Engineer: The target is bacterial dephospho-CoA kinase, and the binder is a 72-residue minibinder.

Target sequence: MSYIVALTGGIGSGKSTVSDAFSRLGVPVVDADIIARQVVKPGTVALQQIAQHFGSSILLADGSLDRKKLRAKIFSDPDEKQWLNRLLHPLIQQQTQQQISSIKAPYLLWVVPLLVENNLCWRQIGY

Starting binder: SSEEEKGALAFAKAFVKSFPEFVKKNKGKSKKEAIKDLKKLFAKIFKKASPSEQKVMKKEMKIILESFKKQQ

The predicted pose of the binder on its target:
Amino acid sequence: MSYIVALTGGIGSGKSTVSDAFSRLGVPVVDADIIARQVVKPGTVALQQIAQHFGSSILLADGSLDRKKLRAKIFSDPDEKQWLNRLLHPLIQQQTQQQISSIKAPYLLWVVPLLVENNLCWRQIGY
Amino acid sequence: SSEEEKGALAFAKAFVKSFPEFVKKNKGKSKKEAIKDLKKLFAKIFKKASPSEQKVMKKEMKIILESFKKQQ
Repeated sequence: MSYIVALTGGIGSGKSTVSDAFSRLGVPVVDADIIARQVVKPGTVALQQIAQHFGSSILLADGSLDRKKLRAKIFSDPDEKQWLNRLLHPLIQQQTQQQISSIKAPYLLWVVPLLVENNLCWRQIGY
Repeated sequence: SSEEEKGALAFAKAFVKSFPEFVKKNKGKSKKEAIKDLKKLFAKIFKKASPSEQKVMKKEMKIILESFKKQQ
């Protein structure tokens, strides 16, 4: 089993300078932000459920999720935020565990959003 | 910034160089023993770094240590 080294993904930009340096040195990376985007790509059941719940206006012309509009809809509505979290968190957890288990290396990086506010990131890998 | 990039690369290089041996040495050890050894490793990396590199390293070292406390 690989050691899991958690790093922040950076604020606002989605990438930290440190995680990029590790990746350039060949360390396997499991990126929580990339996984979060993968689970709602066009063609996924999750995106279909989001569009059904919020209306098709949540989609961009190319069929992808309008993340800015989604964030606006959940910003001050705790019930909608909870609905979205209940949908997405199991999918992110499953994908994270699958990617971690497929890595054959002494250690890997798990790049997560800022940890200050959200214990949920630790739960994504069973903590 | 260019200084942030230099500090990040310095940390990553030092970590990549020394962490594989840390993993081997600490396999089968208690979490408490592994954290003690990791703190010693980080102290060595931190001591050799410039003040601007240390600023970058301090944040990431704290996060890595917290991650190890939560792993089984």

How does it sit?

Analyst: All structures and binding outcomes here are computed predictions, not measurements. The binder's first helix lays Ala8, Phe11, Ala12 and Val16 along a target helix that includes Val18, Phe22 and Leu25, while binder Phe15 and Phe19 cover target Val5 and Tyr107. Its third helix follows the target strand from Ile4 to Thr8.

Engineer: The first round makes F15L and F19Y. Both phenylalanines touch target Val5 and Tyr107, and Phe15 also meets target Phe22. What happens?

Analyst: A large predicted loss, with no reliable pose. Shrinking one side chain and adding a hydroxyl to the other may disrupt their shared hydrophobic patch.

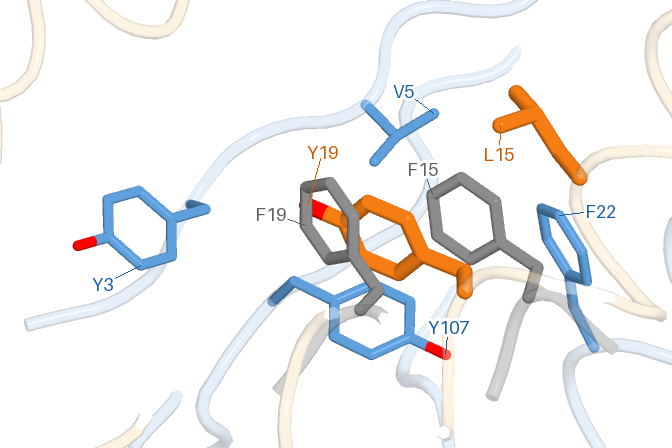
F15L and F19Y near target Val5, Phe22 and Tyr107, with old side chains gray, new ones orange and target residues blue. Dashes in these pictures mark polar contacts in a single prediction; the text follows the consensus of the predictions, so the two can differ.

Engineer: What about K27Y and S67M? Lys27, in a loop, grazes target Tyr3, and Ser67 rests on target Ala6 and Trp122.

Analyst: The predicted loss is large, and the binder cannot be placed confidently. Methionine may be too long to fit beside the strand, though the tyrosine could contribute.

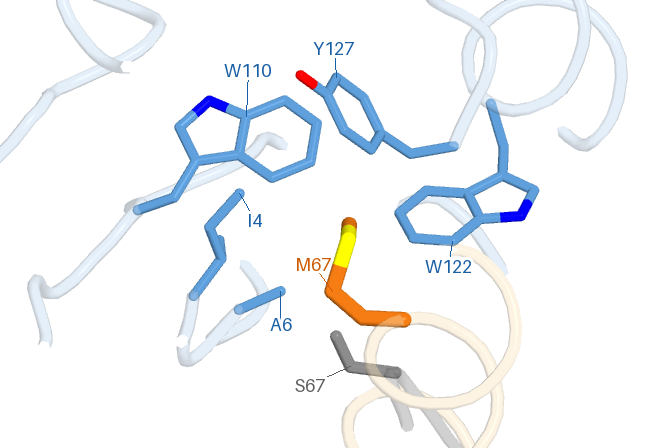
S67M beside target Ala6 and Trp122.

Engineer: Next are L9K and F68M. Leu9 brushes target Ala21, and Phe68 leans on target Tyr3.

Analyst: That gives a predicted loss. Lys9 skims target Ala21 and Arg24, and Met68 still reaches target Tyr3, so the contacts explain little.

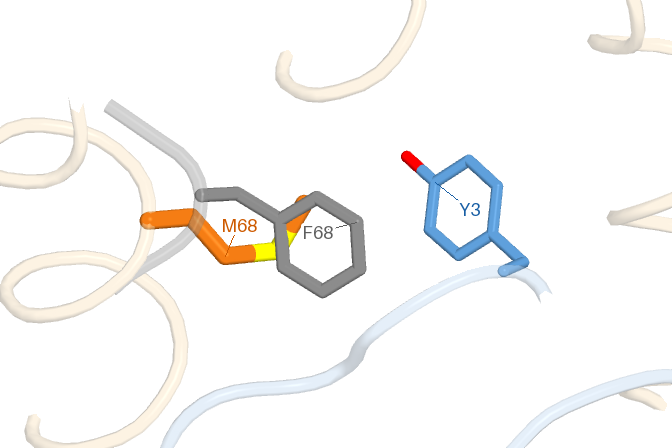
F68M near target Tyr3, with the old binder laid onto the new pose.

Engineer: And P20F with K59I? Pro20 sits against target Tyr107, while Lys59 just reaches target Thr8.

Analyst: They bring a large predicted loss. No dependable pose emerges, so crowding of target Tyr107 by the new ring is only a guess.

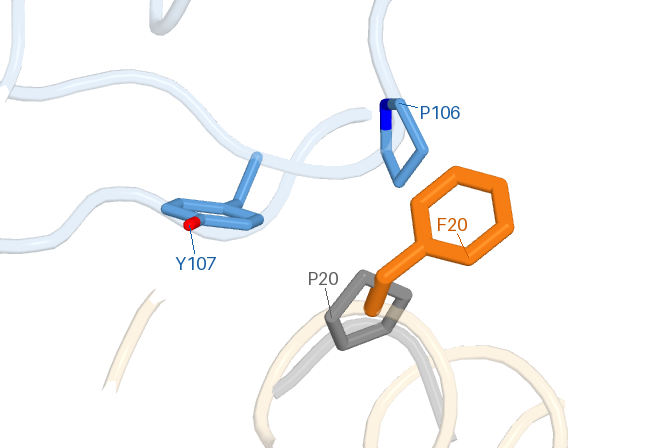
P20F beside target Pro106 and Tyr107.

Engineer: E5D changes a glutamate that grazes target Thr17, and F15W enlarges the ring against target Val5, Phe22 and Tyr107. The result?

Analyst: A large predicted loss, without a trustworthy pose. The indole may fit that patch poorly, but its effect cannot be separated from the aspartate's.

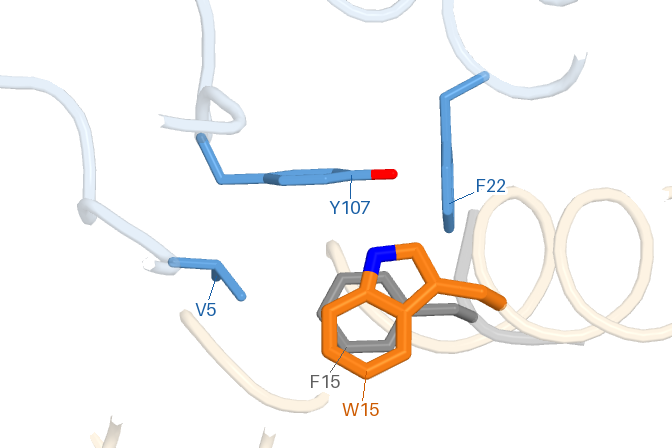
F15W among target Val5, Phe22 and Tyr107.

Engineer: In the third helix come I63S and E66D. Ile63 lies on target Thr8, and Glu66 has no lasting target contact.

Analyst: This is a predicted gain, and both substitutions enter the baseline. Ser63 hydrogen-bonds to the backbone of target Thr8, and binder Ser67 gains a bond to the backbone of target Ala6. Asp66 stays unengaged. A small hydroxyl side chain probably suits the strand's available polar groups.

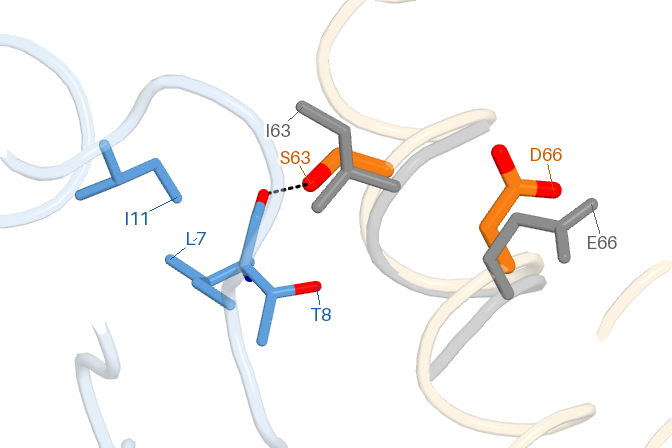
I63S and E66D with target Leu7, Thr8 and Ile11, the old binder laid onto the new pose.

Engineer: From there, what do V23M and K48N do? Val23 touches target Tyr3, while Lys48, in the second helix, has no steady target partner.

Analyst: They yield a predicted gain and are carried forward. Met23 keeps target Tyr3 and adds Pro106 and Tyr107, as binder Pro20 leaves Tyr107. Binder Lys70 forms a salt bridge with target Glu117. Since Asn48 makes no steady contact, methionine's reach is a plausible reason, though it is not isolated.

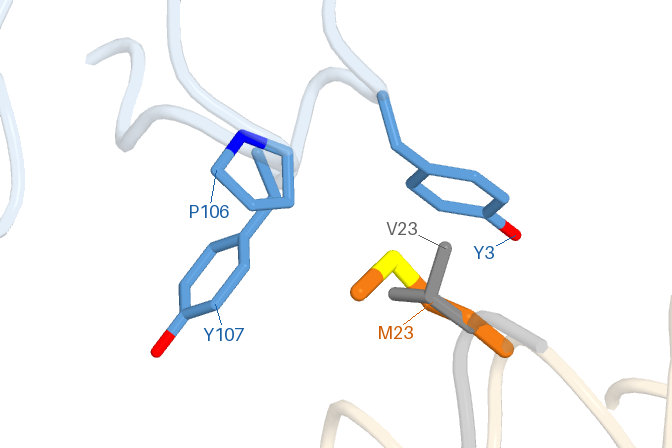
V23M near target Tyr3, Pro106 and Tyr107.

Engineer: M23V and S63I restore two starting residues. Met23 spans target Tyr3, Pro106 and Tyr107, and Ser63 bonds to target Thr8. What follows?

Analyst: A large predicted loss. Val23 reaches only target Tyr3, and Ile63 rests on target Leu7 and Thr8 without hydrogen bonds. Some packing appears elsewhere, but binder Lys70 loses its salt bridge. Asp66 and Asn48 remain, suggesting that positions 23 and 63 together account for much of the earlier gains.

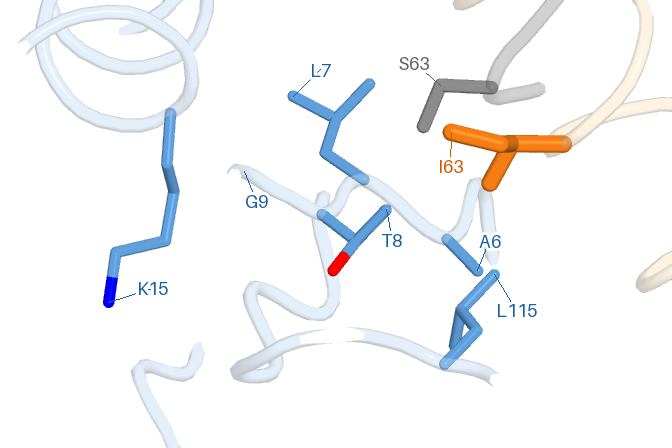
S63I near target Leu7, Thr8 and Leu115.

Engineer: Suppose S63I comes with K70A, replacing the partners of target Thr8 and Glu117.

Analyst: The prediction is a loss. Ile63 again lies against target Leu7 and Thr8, and Ala70 meets target Trp122, which binder Ser67 leaves. The new nonpolar contacts apparently do not repay the missing hydrogen bonds and salt bridge.

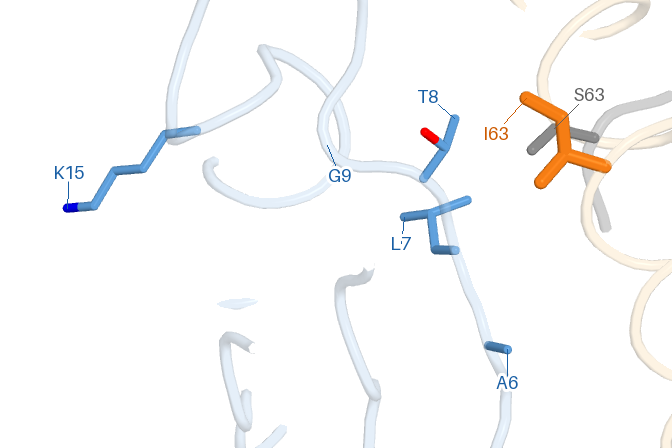
S63I beside target Ala6, Leu7 and Thr8.

Engineer: Now F15W is paired with K59Q. Phe15 covers target Val5, Phe22 and Tyr107, and Lys59 brushes target Ser13.

Analyst: A predicted loss results. Trp15 keeps those partners and hydrogen-bonds to target Tyr107, while Gln59 has no steady contact. Binder Val16, Ser67 and Lys70 each lose packing, so the larger ring may shift the binder.

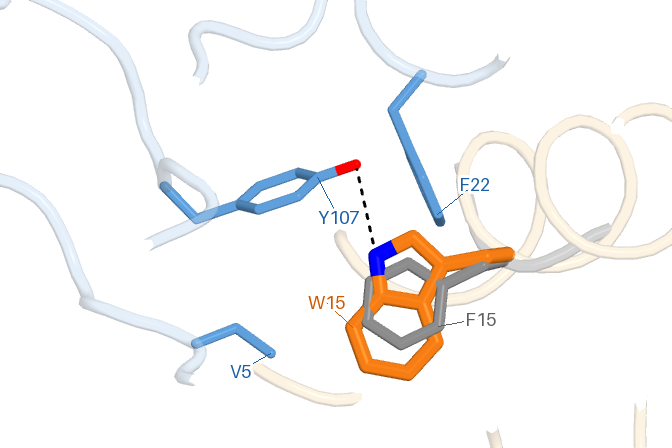
F15W against target Val5, Phe22 and Tyr107.

Engineer: How do A12K and E60P fare? Ala12 nestles against target Ala21 and Phe22. Glu60 touches target Val18 and forms a salt bridge with target Lys15.

Analyst: The predicted loss is large, leaving no credible pose. Lysine may not fit between the helices, and proline may distort the third helix as well as removing a charge.

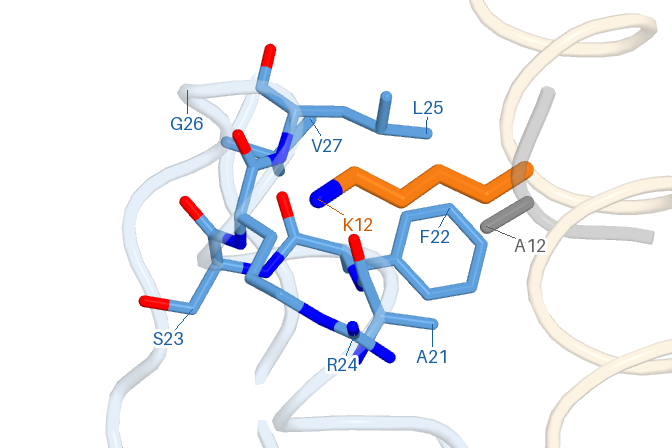
A12K near target Ala21, Phe22 and Leu25, with the variant laid onto the baseline pose.

Engineer: Then E4W and F15Y? Glu4 lightly touches target Thr17, and Phe15 occupies the patch at target Val5, Phe22 and Tyr107.

Analyst: A large predicted loss, with the placement uncertain. Burying tyrosine's hydroxyl could be costly, although the bulky Trp4 may also matter.

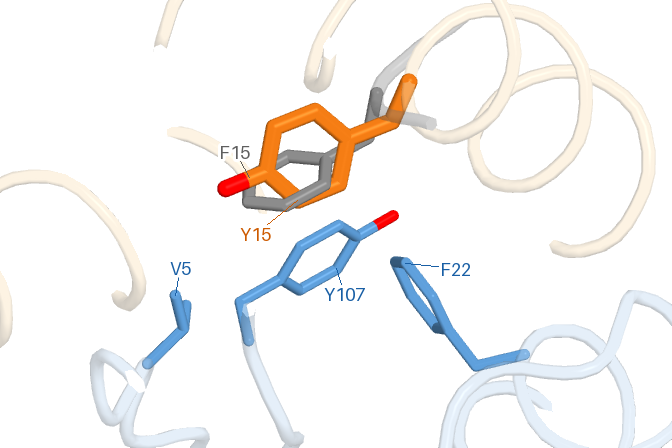
F15Y among target Val5, Phe22 and Tyr107.

Engineer: Take L9Q and F68L. Leu9 skirts target Ala21 and Leu25, and Phe68 contacts target Tyr3.

Analyst: That pair produces a large predicted loss. Gln9 only grazes target Ala21, Leu68 has no steady partner, and binder Lys13, Ser67 and Lys70 lose packing. Leucine may lack the reach to target Tyr3 that phenylalanine and methionine have.

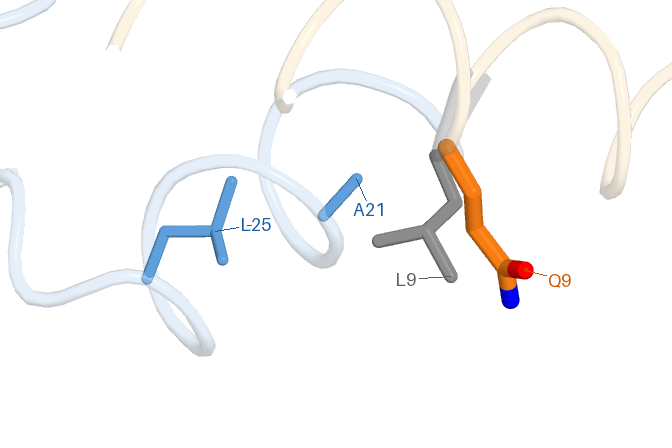
L9Q beside target Ala21 and Leu25.

Engineer: What of A8F and Q72Y? Ala8 faces target Thr17 and Val18, and the terminal Gln72 scarcely meets target Arg123.

Analyst: They show a large predicted loss and no reliable pose. A rigid phenyl ring at position 8 could wedge the helices apart.

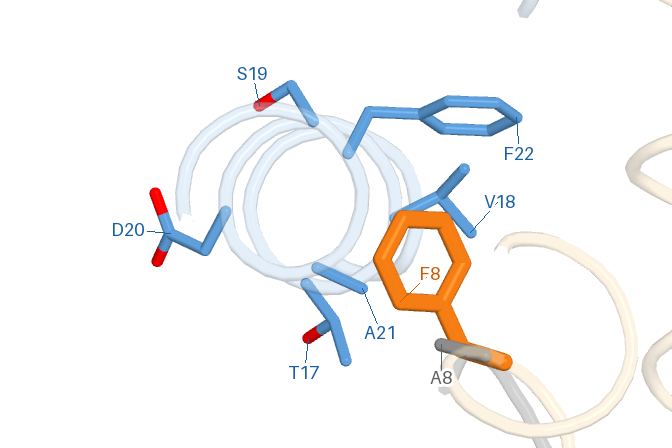
A8F near target Thr17, Val18 and Ala21, with the variant laid onto the baseline pose.

Engineer: F15M replaces the ring on target Val5, Phe22 and Tyr107, and E60R reverses the charge beside target Lys15 and Val18. What is expected?

Analyst: A predicted loss. Met15 retains only target Phe22. Arg60 lies along target Leu7 and Val18 and bonds to the backbone of target Ser13, but the salt bridge goes, as does some packing elsewhere. Those losses probably outweigh the additions.

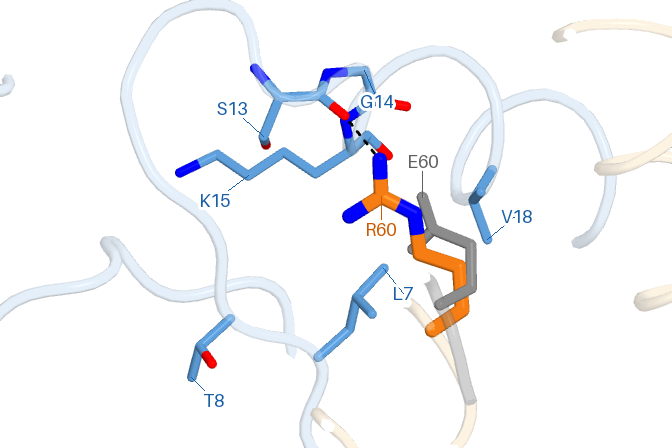
E60R near target Leu7, Ser13, Lys15 and Val18.

Engineer: And A8I with E60Y? Ala8 touches target Thr17 and Val18, and Glu60 engages target Lys15 and Val18.

Analyst: Predicted binding is essentially unchanged, so the baseline stays. Ile8 keeps alanine's partners, and Tyr60 covers target Leu7 and Val18. That packing may offset the salt bridges lost at binder positions 60 and 70. Position 8 apparently tolerates some extra bulk.

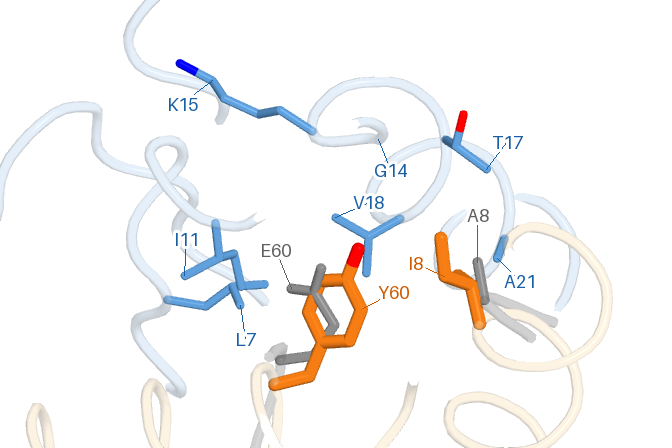
A8I and E60Y near target Leu7, Lys15, Thr17 and Val18.

Engineer: Next come E60W and S67T. Glu60 meets target Lys15 and Val18. Ser67 touches target Ala6 and Trp122, hydrogen-bonding to target Thr8 and the Ala6 backbone.

Analyst: The pair gives a predicted gain and joins the baseline. Trp60 spreads over target Leu7, Gly14 and Val18 and bonds to the Ser13 backbone. Thr67 keeps the backbone bond and fits against target Ala6, Thr8 and Trp122. Binder Phe11 and Lys59 gain packing, while Lys70 loses some. The indole and the added methyl probably fill space better, though their shares are unknown.

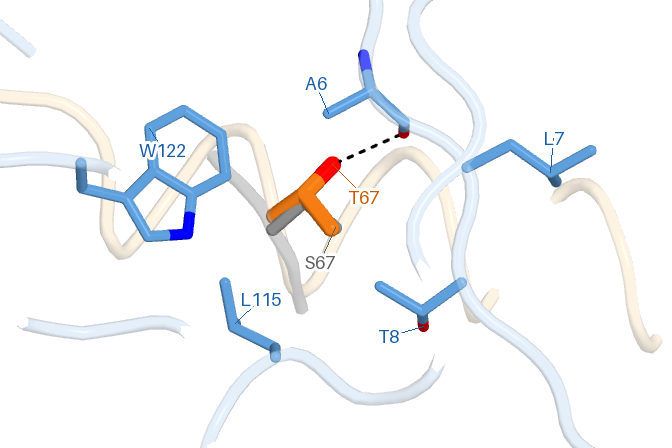
S67T beside target Ala6, Thr8 and Trp122.

Engineer: What about E4P and F15N? Glu4 now rests on target Thr17, and Phe15 still covers target Val5, Phe22 and Tyr107.

Analyst: A large loss is predicted, with no convincing pose. Asparagine is probably too small and polar for that patch, and proline may alter the start of the helix.

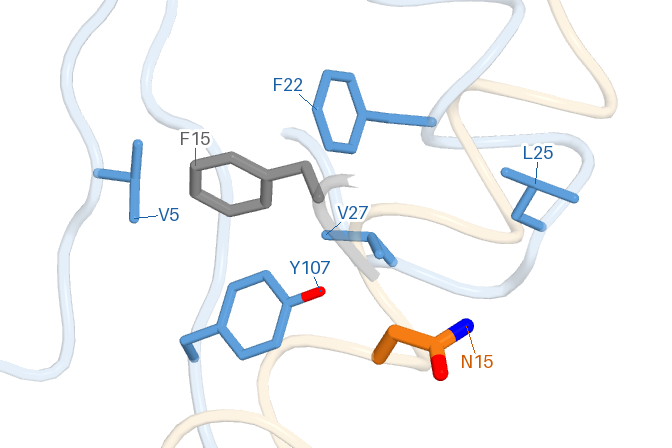
F15N near target Val5, Phe22 and Tyr107, with the variant laid onto the baseline pose.

Engineer: And E4Q with F15V, starting from those same contacts?

Analyst: The outcome is a large predicted loss. Gln4 only brushes target Thr17, Val15 reaches just target Phe22, and binder Phe11, Val16 and Lys59 lose packing. Valine seems too short to span the patch.

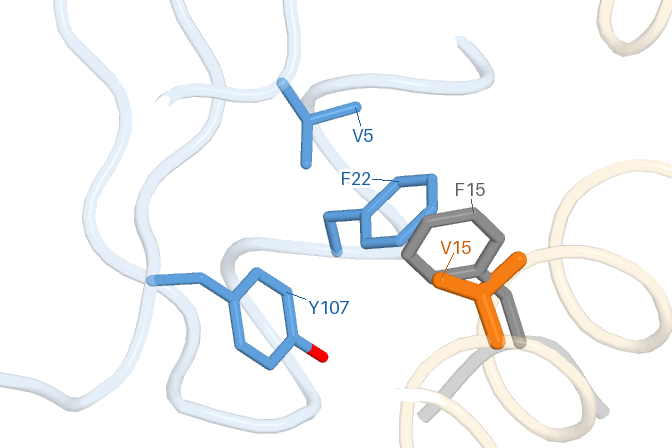
F15V among target Val5, Phe22 and Tyr107.

Engineer: Which design is best overall?

Analyst: The one carrying V23M, K48N, E60W, I63S, E66D and S67T, a large predicted gain over the start with a confidently modelled interface.

Final binder: SSEEEKGALAFAKAFVKSFPEFMKKNKGKSKKEAIKDLKKLFAKIFKNASPSEQKVMKKWMKSILDTFKKQQ

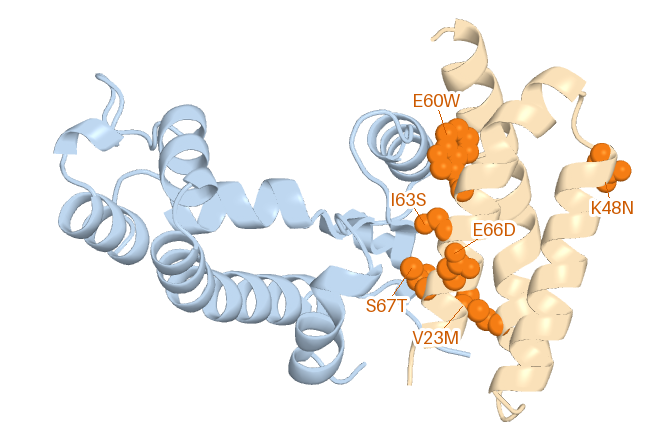
The final complex, with the target pale blue, the binder pale orange and side chains that differ from the start as orange spheres.

Engineer: So what does this target want from a binder?

Analyst: The predictions favor a hydrophobic face on the binder's first helix, built from Phe11, Phe15, Val16 and Phe19, with a long Met23 reaching target Pro106 and Tyr107. Every round replacing Phe15 gives a predicted loss, whether the newcomer is smaller, larger or more polar.

On the third helix, they favor packing combined with hydrogen bonds to the target backbone: tryptophan at 60 for target Ser13, serine at 63 for target Thr8, and threonine or serine at 67 for target Ala6. The salt bridge at binder position 60 appears replaceable by a large aromatic side chain.

They disfavor designs with phenylalanine at binder position 8 or 20, lysine at 12, proline at 60, methionine at 67, or leucine or methionine in place of Phe68. Because the substitutions come in pairs, each single-position preference remains an inference.